Q: The target is a DUF3806 domain-containing protein: MSIIARELTKAEEAEIIHLKEEGEVMLQTDGTPEERVAKIAEYIKNTSPDLDLAEELGYVLGSLYGEAVREKYNWKWLFVSENDLEGYAITSKDHGYTFMVHDYFMQVIVQNKPDNSMVLFELMTDMTGNRNGFRMIG

The starting design is a 69-residue minibinder: SKLKKLIDVMDKVMENPEMNVEETEKQAKEYLKEAGIDPEDVEITIKEAPREDPDAPPRIELFRLSLIN

Predicted starting complex, target first:
Amino acid sequence: MSIIARELTKAEEAEIIHLKEEGEVMLQTDGTPEERVAKIAEYIKNTSPDLDLAEELGYVLGSLYGEAVREKYNWKWLFVSENDLEGYAITSKDHGYTFMVHDYFMQVIVQNKPDNSMVLFELMTDMTGNRNGFRMIG
Amino acid sequence: SKLKKLIDVMDKVMENPEMNVEETEKQAKEYLKEAGIDPEDVEITIKEAPREDPDAPPRIELFRLSLIN
Repeated sequence: MSIIARELTKAEEAEIIHLKEEGEVMLQTDGTPEERVAKIAEYIKNTSPDLDLAEELGYVLGSLYGEAVREKYNWKWLFVSENDLEGYAITSKDHGYTFMVHDYFMQVIVQNKPDNSMVLFELMTDMTGNRNGFRMIG
Repeated sequence: SKLKKLIDVMDKVMENPEMNVEETEKQAKEYLKEAGIDPEDVEITIKEAPREDPDAPPRIELFRLSLIN
């Protein structure tokens, strides 16, 4: 099956903003994109999130993170659908790089793996290539 | 950093996406080794685009490298 990538509906955009706002309240952050990303990383490092909440936290943290990326780097939200994988992603302007941020944070929590989100955020300055296919980061 | 090297490998492989899954994985592992990254430390995900024309060359539609650990 082919990868399908589409823009978000207005309802989906509103949901992303709602989830981002929940993240701002939860982490008590209203600062720069860099500060919000740092708060997410601090939360993951210093908190043992309840695994029963991993999906909800993935949506909240992923929306907060993705909005920081959109604001700093002018990346955009797409819905990506492929056989075994579907969800929202923040993508570079030329669609060369794609980050499924909701799934990423859910997996960091569920699998208790190292969180690379701050380093990836810094590396996005260099992620300017044109798309020849989807390069999935995360 | 190791993540920057991983992204550079992704960029090198996708410079020529007209490969099948097996060829792409082999090239990715070669570039990882050249960058000093053990391929066993990396999860490789590759999806090939469906072919409408059986005579068309293969083409990689999705490529992901992710650190394990």

A: All structures and outcomes here come from a prediction model rather than measurement, so real binding may differ.

Q: Is M10F, in the binder's first helix, expected to raise or lower affinity?

A: It is expected to lower it. The methionine rests against target R135, and with phenylalanine the model finds no reliable binding arrangement. A rigid ring may fit poorly where a flexible chain can adapt.

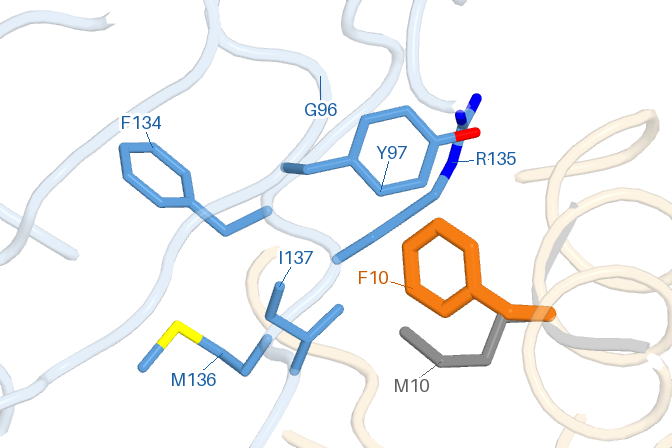
M10F overlaid on the earlier pose, with the old side chain gray, the new one orange and target residues, including R135, M136 and I137, blue. Dashes in these pictures mark polar contacts in a single prediction; some don't hold up in repeat predictions, and the text doesn't count them.

Q: Does I60Q, in a binder loop, strengthen binding?

A: No, predicted binding stays about the same. The isoleucine has no steady target contact, and glutamine only grazes target G133. Binder D11 and P17 lose their packing against target Y97 and N132, respectively, at little apparent cost. The starting design stays.

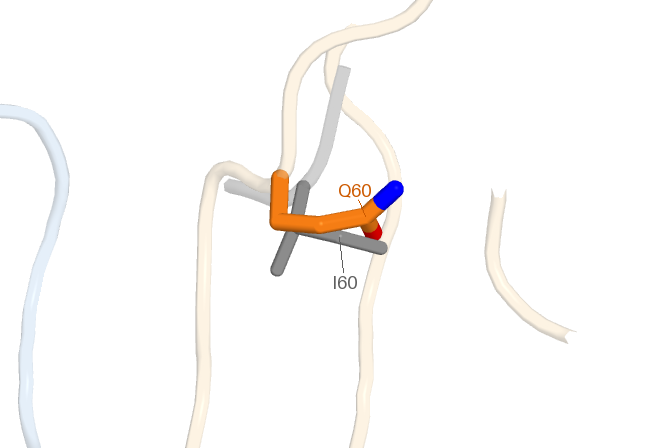
I60Q, with no target residue near enough to draw.

Q: Is binding preserved, improved or reduced following F63I, in the binder's second strand?

A: Improved, the model predicts. Both residues form backbone hydrogen bonds with target F134 and M136, but isoleucine also packs against target R135. Binder L62 gains contact with target F134, while binder S66 loses its hydrogen bond to target G138. Isoleucine's branched shape suits strands and may steady this pairing. This becomes the best design so far.

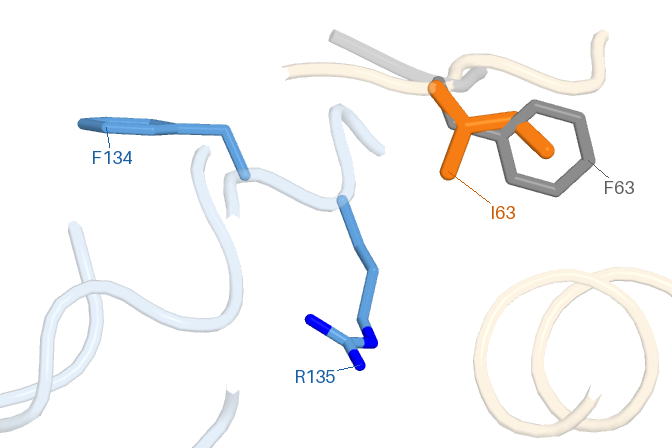
F63I beside target F134 and R135.

Q: Can R64L, next along that strand, be regarded as beneficial?

A: No, it is predicted to be highly detrimental. Although near the positive target K113, the arginine lies against target M136 and hydrogen-bonds to the backbone of target G138. Leucine leaves no dependable pose, perhaps because its side chain lacks arginine's reach and polar tip.

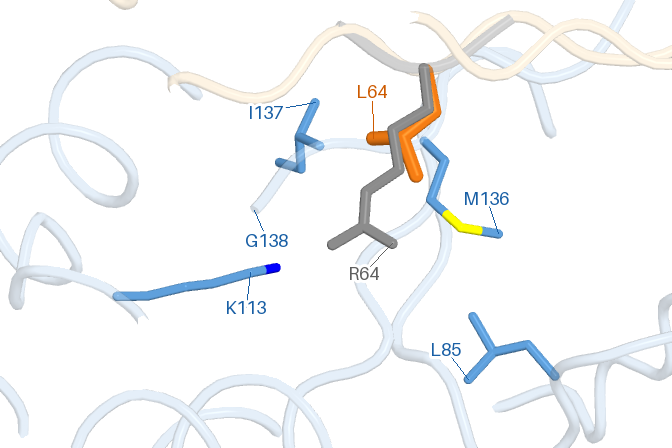
R64L overlaid on the earlier pose, with target K113, M136 and G138.

Q: Does the L65Q variant, also in that strand, outperform the best design so far?

A: No, its predicted binding is far weaker. The leucine only brushes target M136, yet with glutamine the binder cannot be placed reliably. So light a contact does not explain the loss; leucine may instead support the binder's own fold.

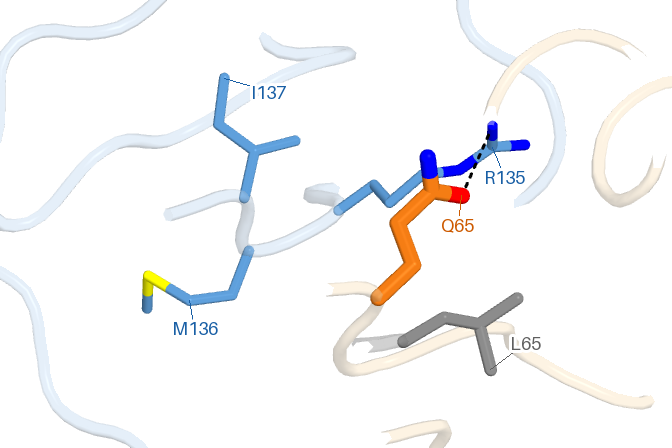
L65Q near target R135, M136 and I137.

Q: Is I7K, in the first helix, expected to enhance or reduce affinity?

A: It is expected to reduce it sharply. The isoleucine sits against target L123 and M127, and lysine yields no convincing complex. The likely reason is the cost of pressing a charge onto that hydrophobic patch.

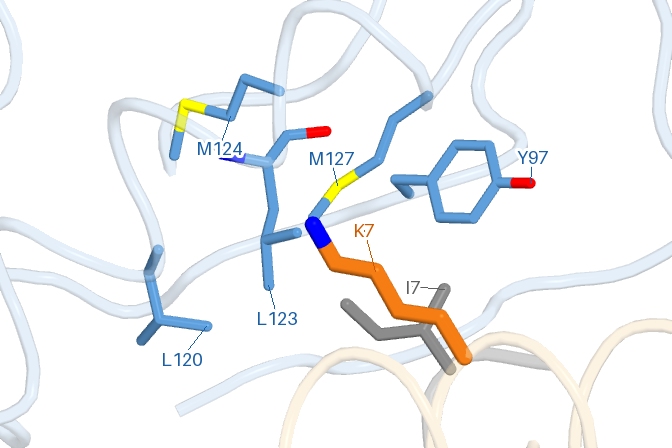
I7K overlaid on the earlier pose, with target L120, L123 and M127.

Q: Does L3Q, earlier in that helix, strengthen binding?

A: Yes, predicted binding strengthens. Glutamine touches the same target residues as leucine, N116, V119 and L120, and binder S66 regains its hydrogen bond to the backbone of target G138. An amide may suit this partly polar spot, though its contacts do not establish that. The best design so far now carries L3Q+F63I.

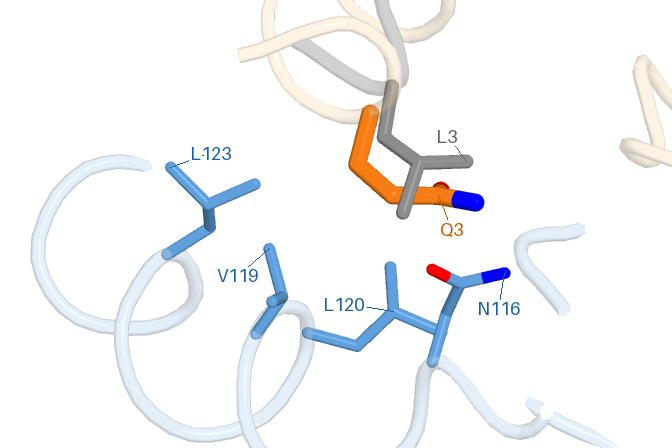
L3Q with target N116, V119, L120 and L123.

Q: Is binding preserved, improved or reduced following I63D, in the second strand?

A: Greatly reduced, according to the model. The isoleucine pairs through its backbone with target F134 and M136 and leans on target R135, whereas aspartate gives no trustworthy pose. Despite the positive charge nearby, this position seems to need a hydrophobic residue comfortable in a strand, as phenylalanine and isoleucine both are.

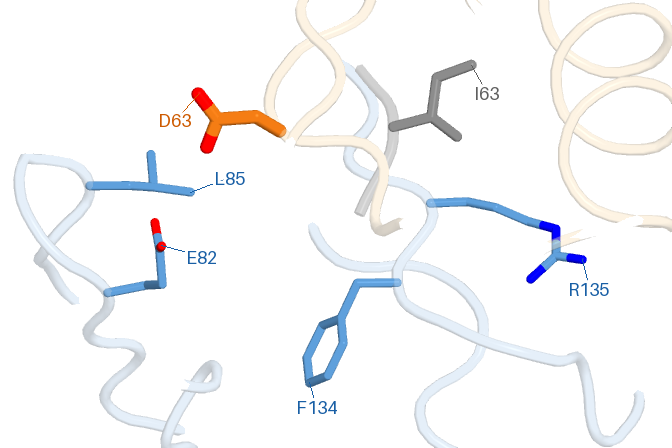
I63D overlaid on the earlier pose, with target E82, L85, F134 and R135.

Q: Can its strand neighbor, L62E, be considered beneficial?

A: No, it is computed to be strongly detrimental. Leucine packs against target I3 and F134. Glutamate keeps both contacts and adds target M136, but brings its negative charge close to target E82. Repulsion and partial burial of that charge probably outweigh the extra packing, even though binder R64 is no longer close to target K113.

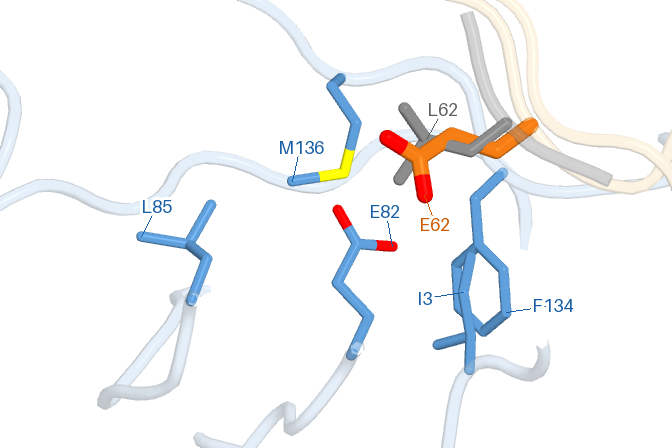
L62E among target I3, E82, F134 and M136.

Q: Would the M14T variant, in the first helix, outperform the best design so far?

A: No, predicted performance is on par, so methionine stays. It touches target G133 and R135, while the shorter threonine keeps only R135. Binder L62 also trades target F134 for M136. The G133 contact appears dispensable.

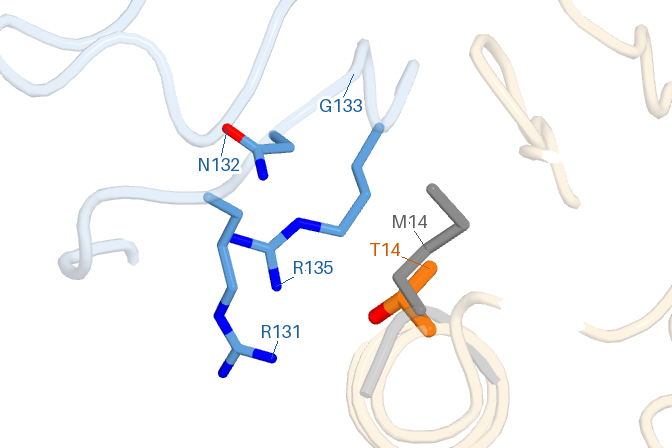
M14T near target R131, G133 and R135.

Q: Is D11Y, in the same helix, expected to raise or lower affinity?

A: It is expected to lower it greatly. The aspartate packs against and hydrogen-bonds to target Y97, and forms a salt bridge with target R135. With tyrosine the model settles on no clear arrangement, plausibly because a bulky neutral ring cannot reproduce that charge pairing.

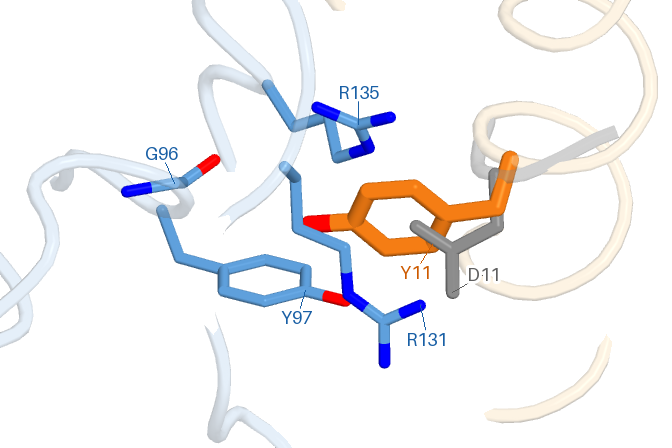
D11Y overlaid on the earlier pose, with target Y97, R131 and R135.

Q: Does M14R, a turn further along, strengthen binding?

A: No, predicted binding gets much weaker. Methionine lies against target G133 and R135, and arginine leaves the docking uncertain. Since threonine is tolerated, the trouble is probably added bulk or positive charge beside target R135, more than the loss of methionine.

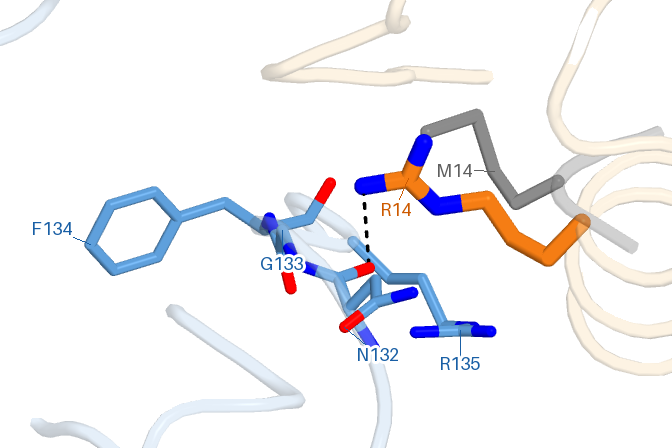
M14R near target N132, G133 and R135.

Q: Is binding preserved, improved or reduced following I68T, in the binder's tail?

A: Preserved, in the prediction. Isoleucine skims target K113 and P114, and threonine makes no lasting contact, which suggests those touches contribute little. The replacement is not carried forward.

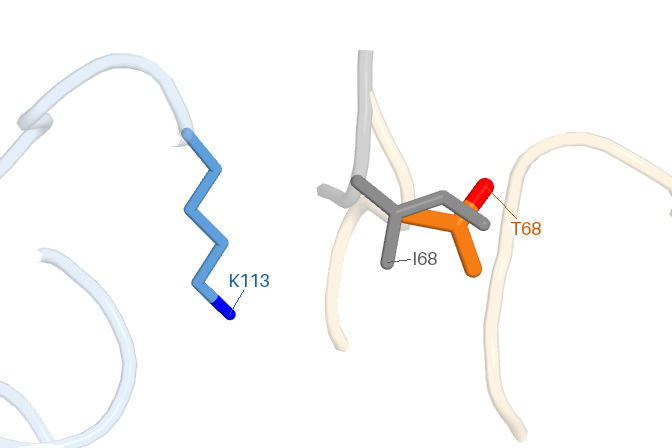
I68T beside target K113.

Q: Can R64E, in the second strand, be regarded as helpful for engaging the target?

A: No, it is predicted to be very harmful. Glutamate might seem a better neighbor for target K113, but no reliable complex emerges. As leucine also fares badly, arginine's contacts with target M136 and G138 appear to matter more than relieving the repulsion.

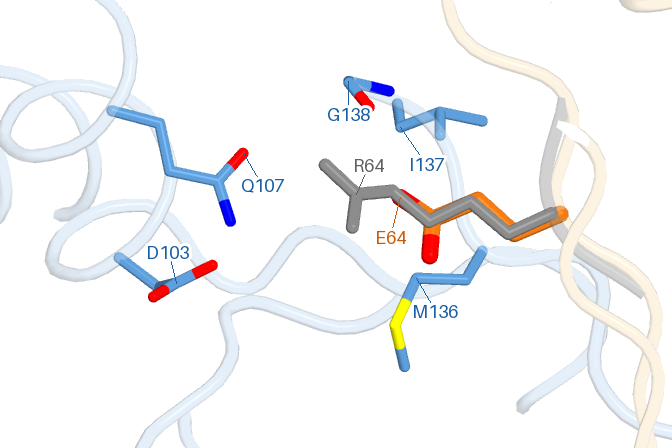
R64E overlaid on the earlier pose, with target D103, Q107, M136 and G138.

Q: Is it fair to say that the N69L variant, at the binder's tip, outperforms the best design so far?

A: No, the two are predicted to bind comparably, so asparagine remains. Either side chain only grazes target P114, leaving leucine little apparent opportunity for hydrophobic packing.

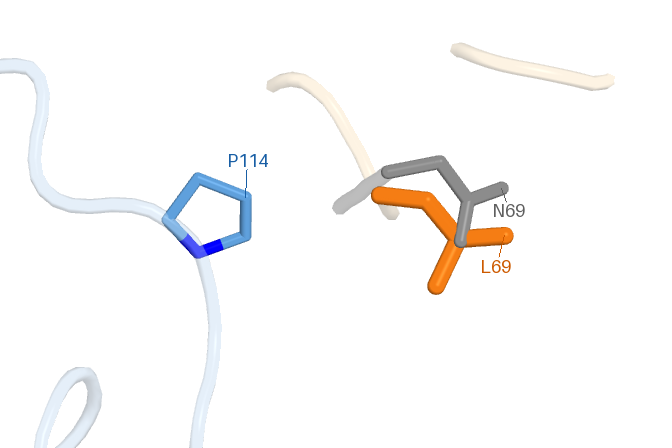
N69L beside target P114.

Q: Is V9I, in the first helix, expected to enhance or reduce affinity?

A: It is expected to enhance it. Neither valine nor isoleucine steadily touches the target, so contacts do not explain the gain. The extra carbon might improve packing within the binder. The best design so far becomes L3Q+V9I+F63I.

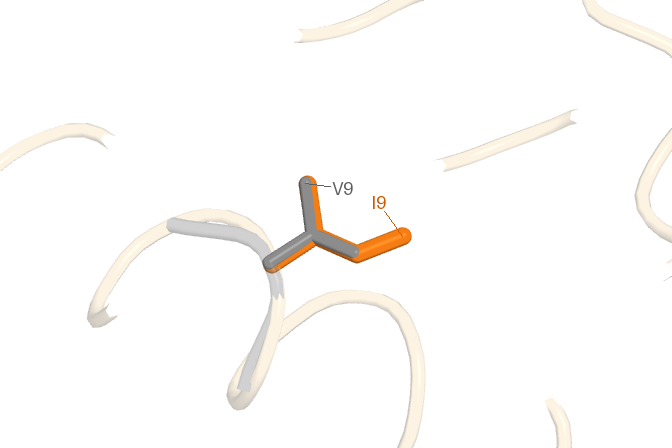
V9I, with no target residue near enough to draw.

Q: Does K47N, in the binder's first strand, strengthen binding?

A: No, modelled binding is about the same, and lysine is kept. Asparagine still rests against target E82, but swaps the salt bridge there for hydrogen bonds to target E82 and N83. Binder E61 shifts its packing from target S2 to E82, and binder L62 loses target I3. These gains and losses may cancel.

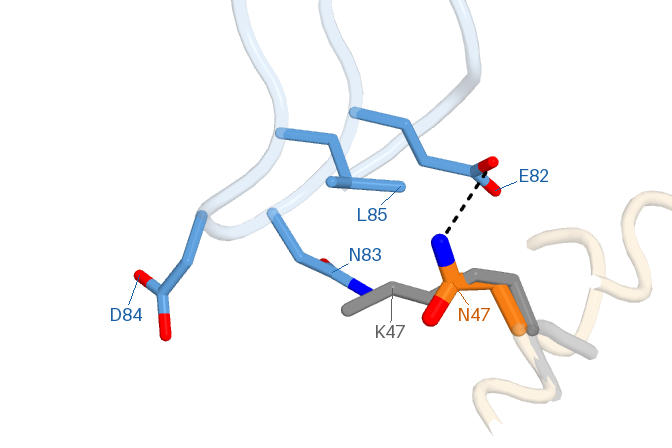
K47N with target E82, N83, D84 and L85.

Q: With V9I now present, is binding preserved, improved or reduced following R64E?

A: It is again predicted to be greatly reduced. Here the arginine hydrogen-bonds to target Q107 as well as contacting target M136 and G138, while glutamate gives no credible pose. That fits a need for a long hydrogen-bond donor.

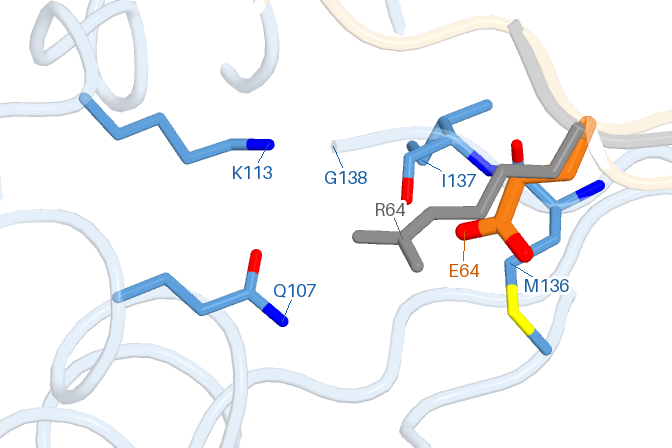
R64E overlaid on the earlier pose, with target Q107, K113, M136 and G138.

Q: Which design is best overall?

A: L3Q+V9I+F63I, which has a confidently modelled interface and is predicted to bind far better than the start. Its sequence is: SKQKKLIDIMDKVMENPEMNVEETEKQAKEYLKEAGIDPEDVEITIKEAPREDPDAPPRIELIRLSLIN

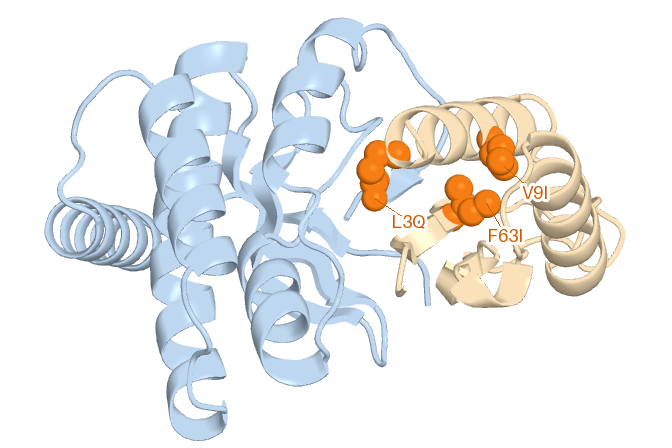
The whole final complex, with the target pale blue, the binder pale orange and the side chains of L3Q+V9I+F63I as orange spheres.

Q: What does this target want from a binder?

A: The predictions favor a strand that pairs with the target's strand at F134 and M136, through the backbones of binder E61 and I63. On that binder strand, they favor hydrophobic residues at 62, 63 and 65, with isoleucine ahead of phenylalanine at 63, and arginine at 64 to reach target Q107 and G138.

On the binder's helix, they favor glutamine at 3, hydrophobic I7 against target L123 and M127, flexible methionine at 10, and aspartate at 11 to engage target Y97, R131 and R135. Binder position 14 accepts methionine or threonine, and isoleucine at 9 seems to help indirectly. Binder positions 47, 60, 68 and 69 tolerate the replacements tried.

The changes to avoid, on these predictions, are lysine at binder position 7, arginine at 14, acidic residues at 62 through 64, leucine at 64, glutamine at 65, and aromatic rings at 10 or 11.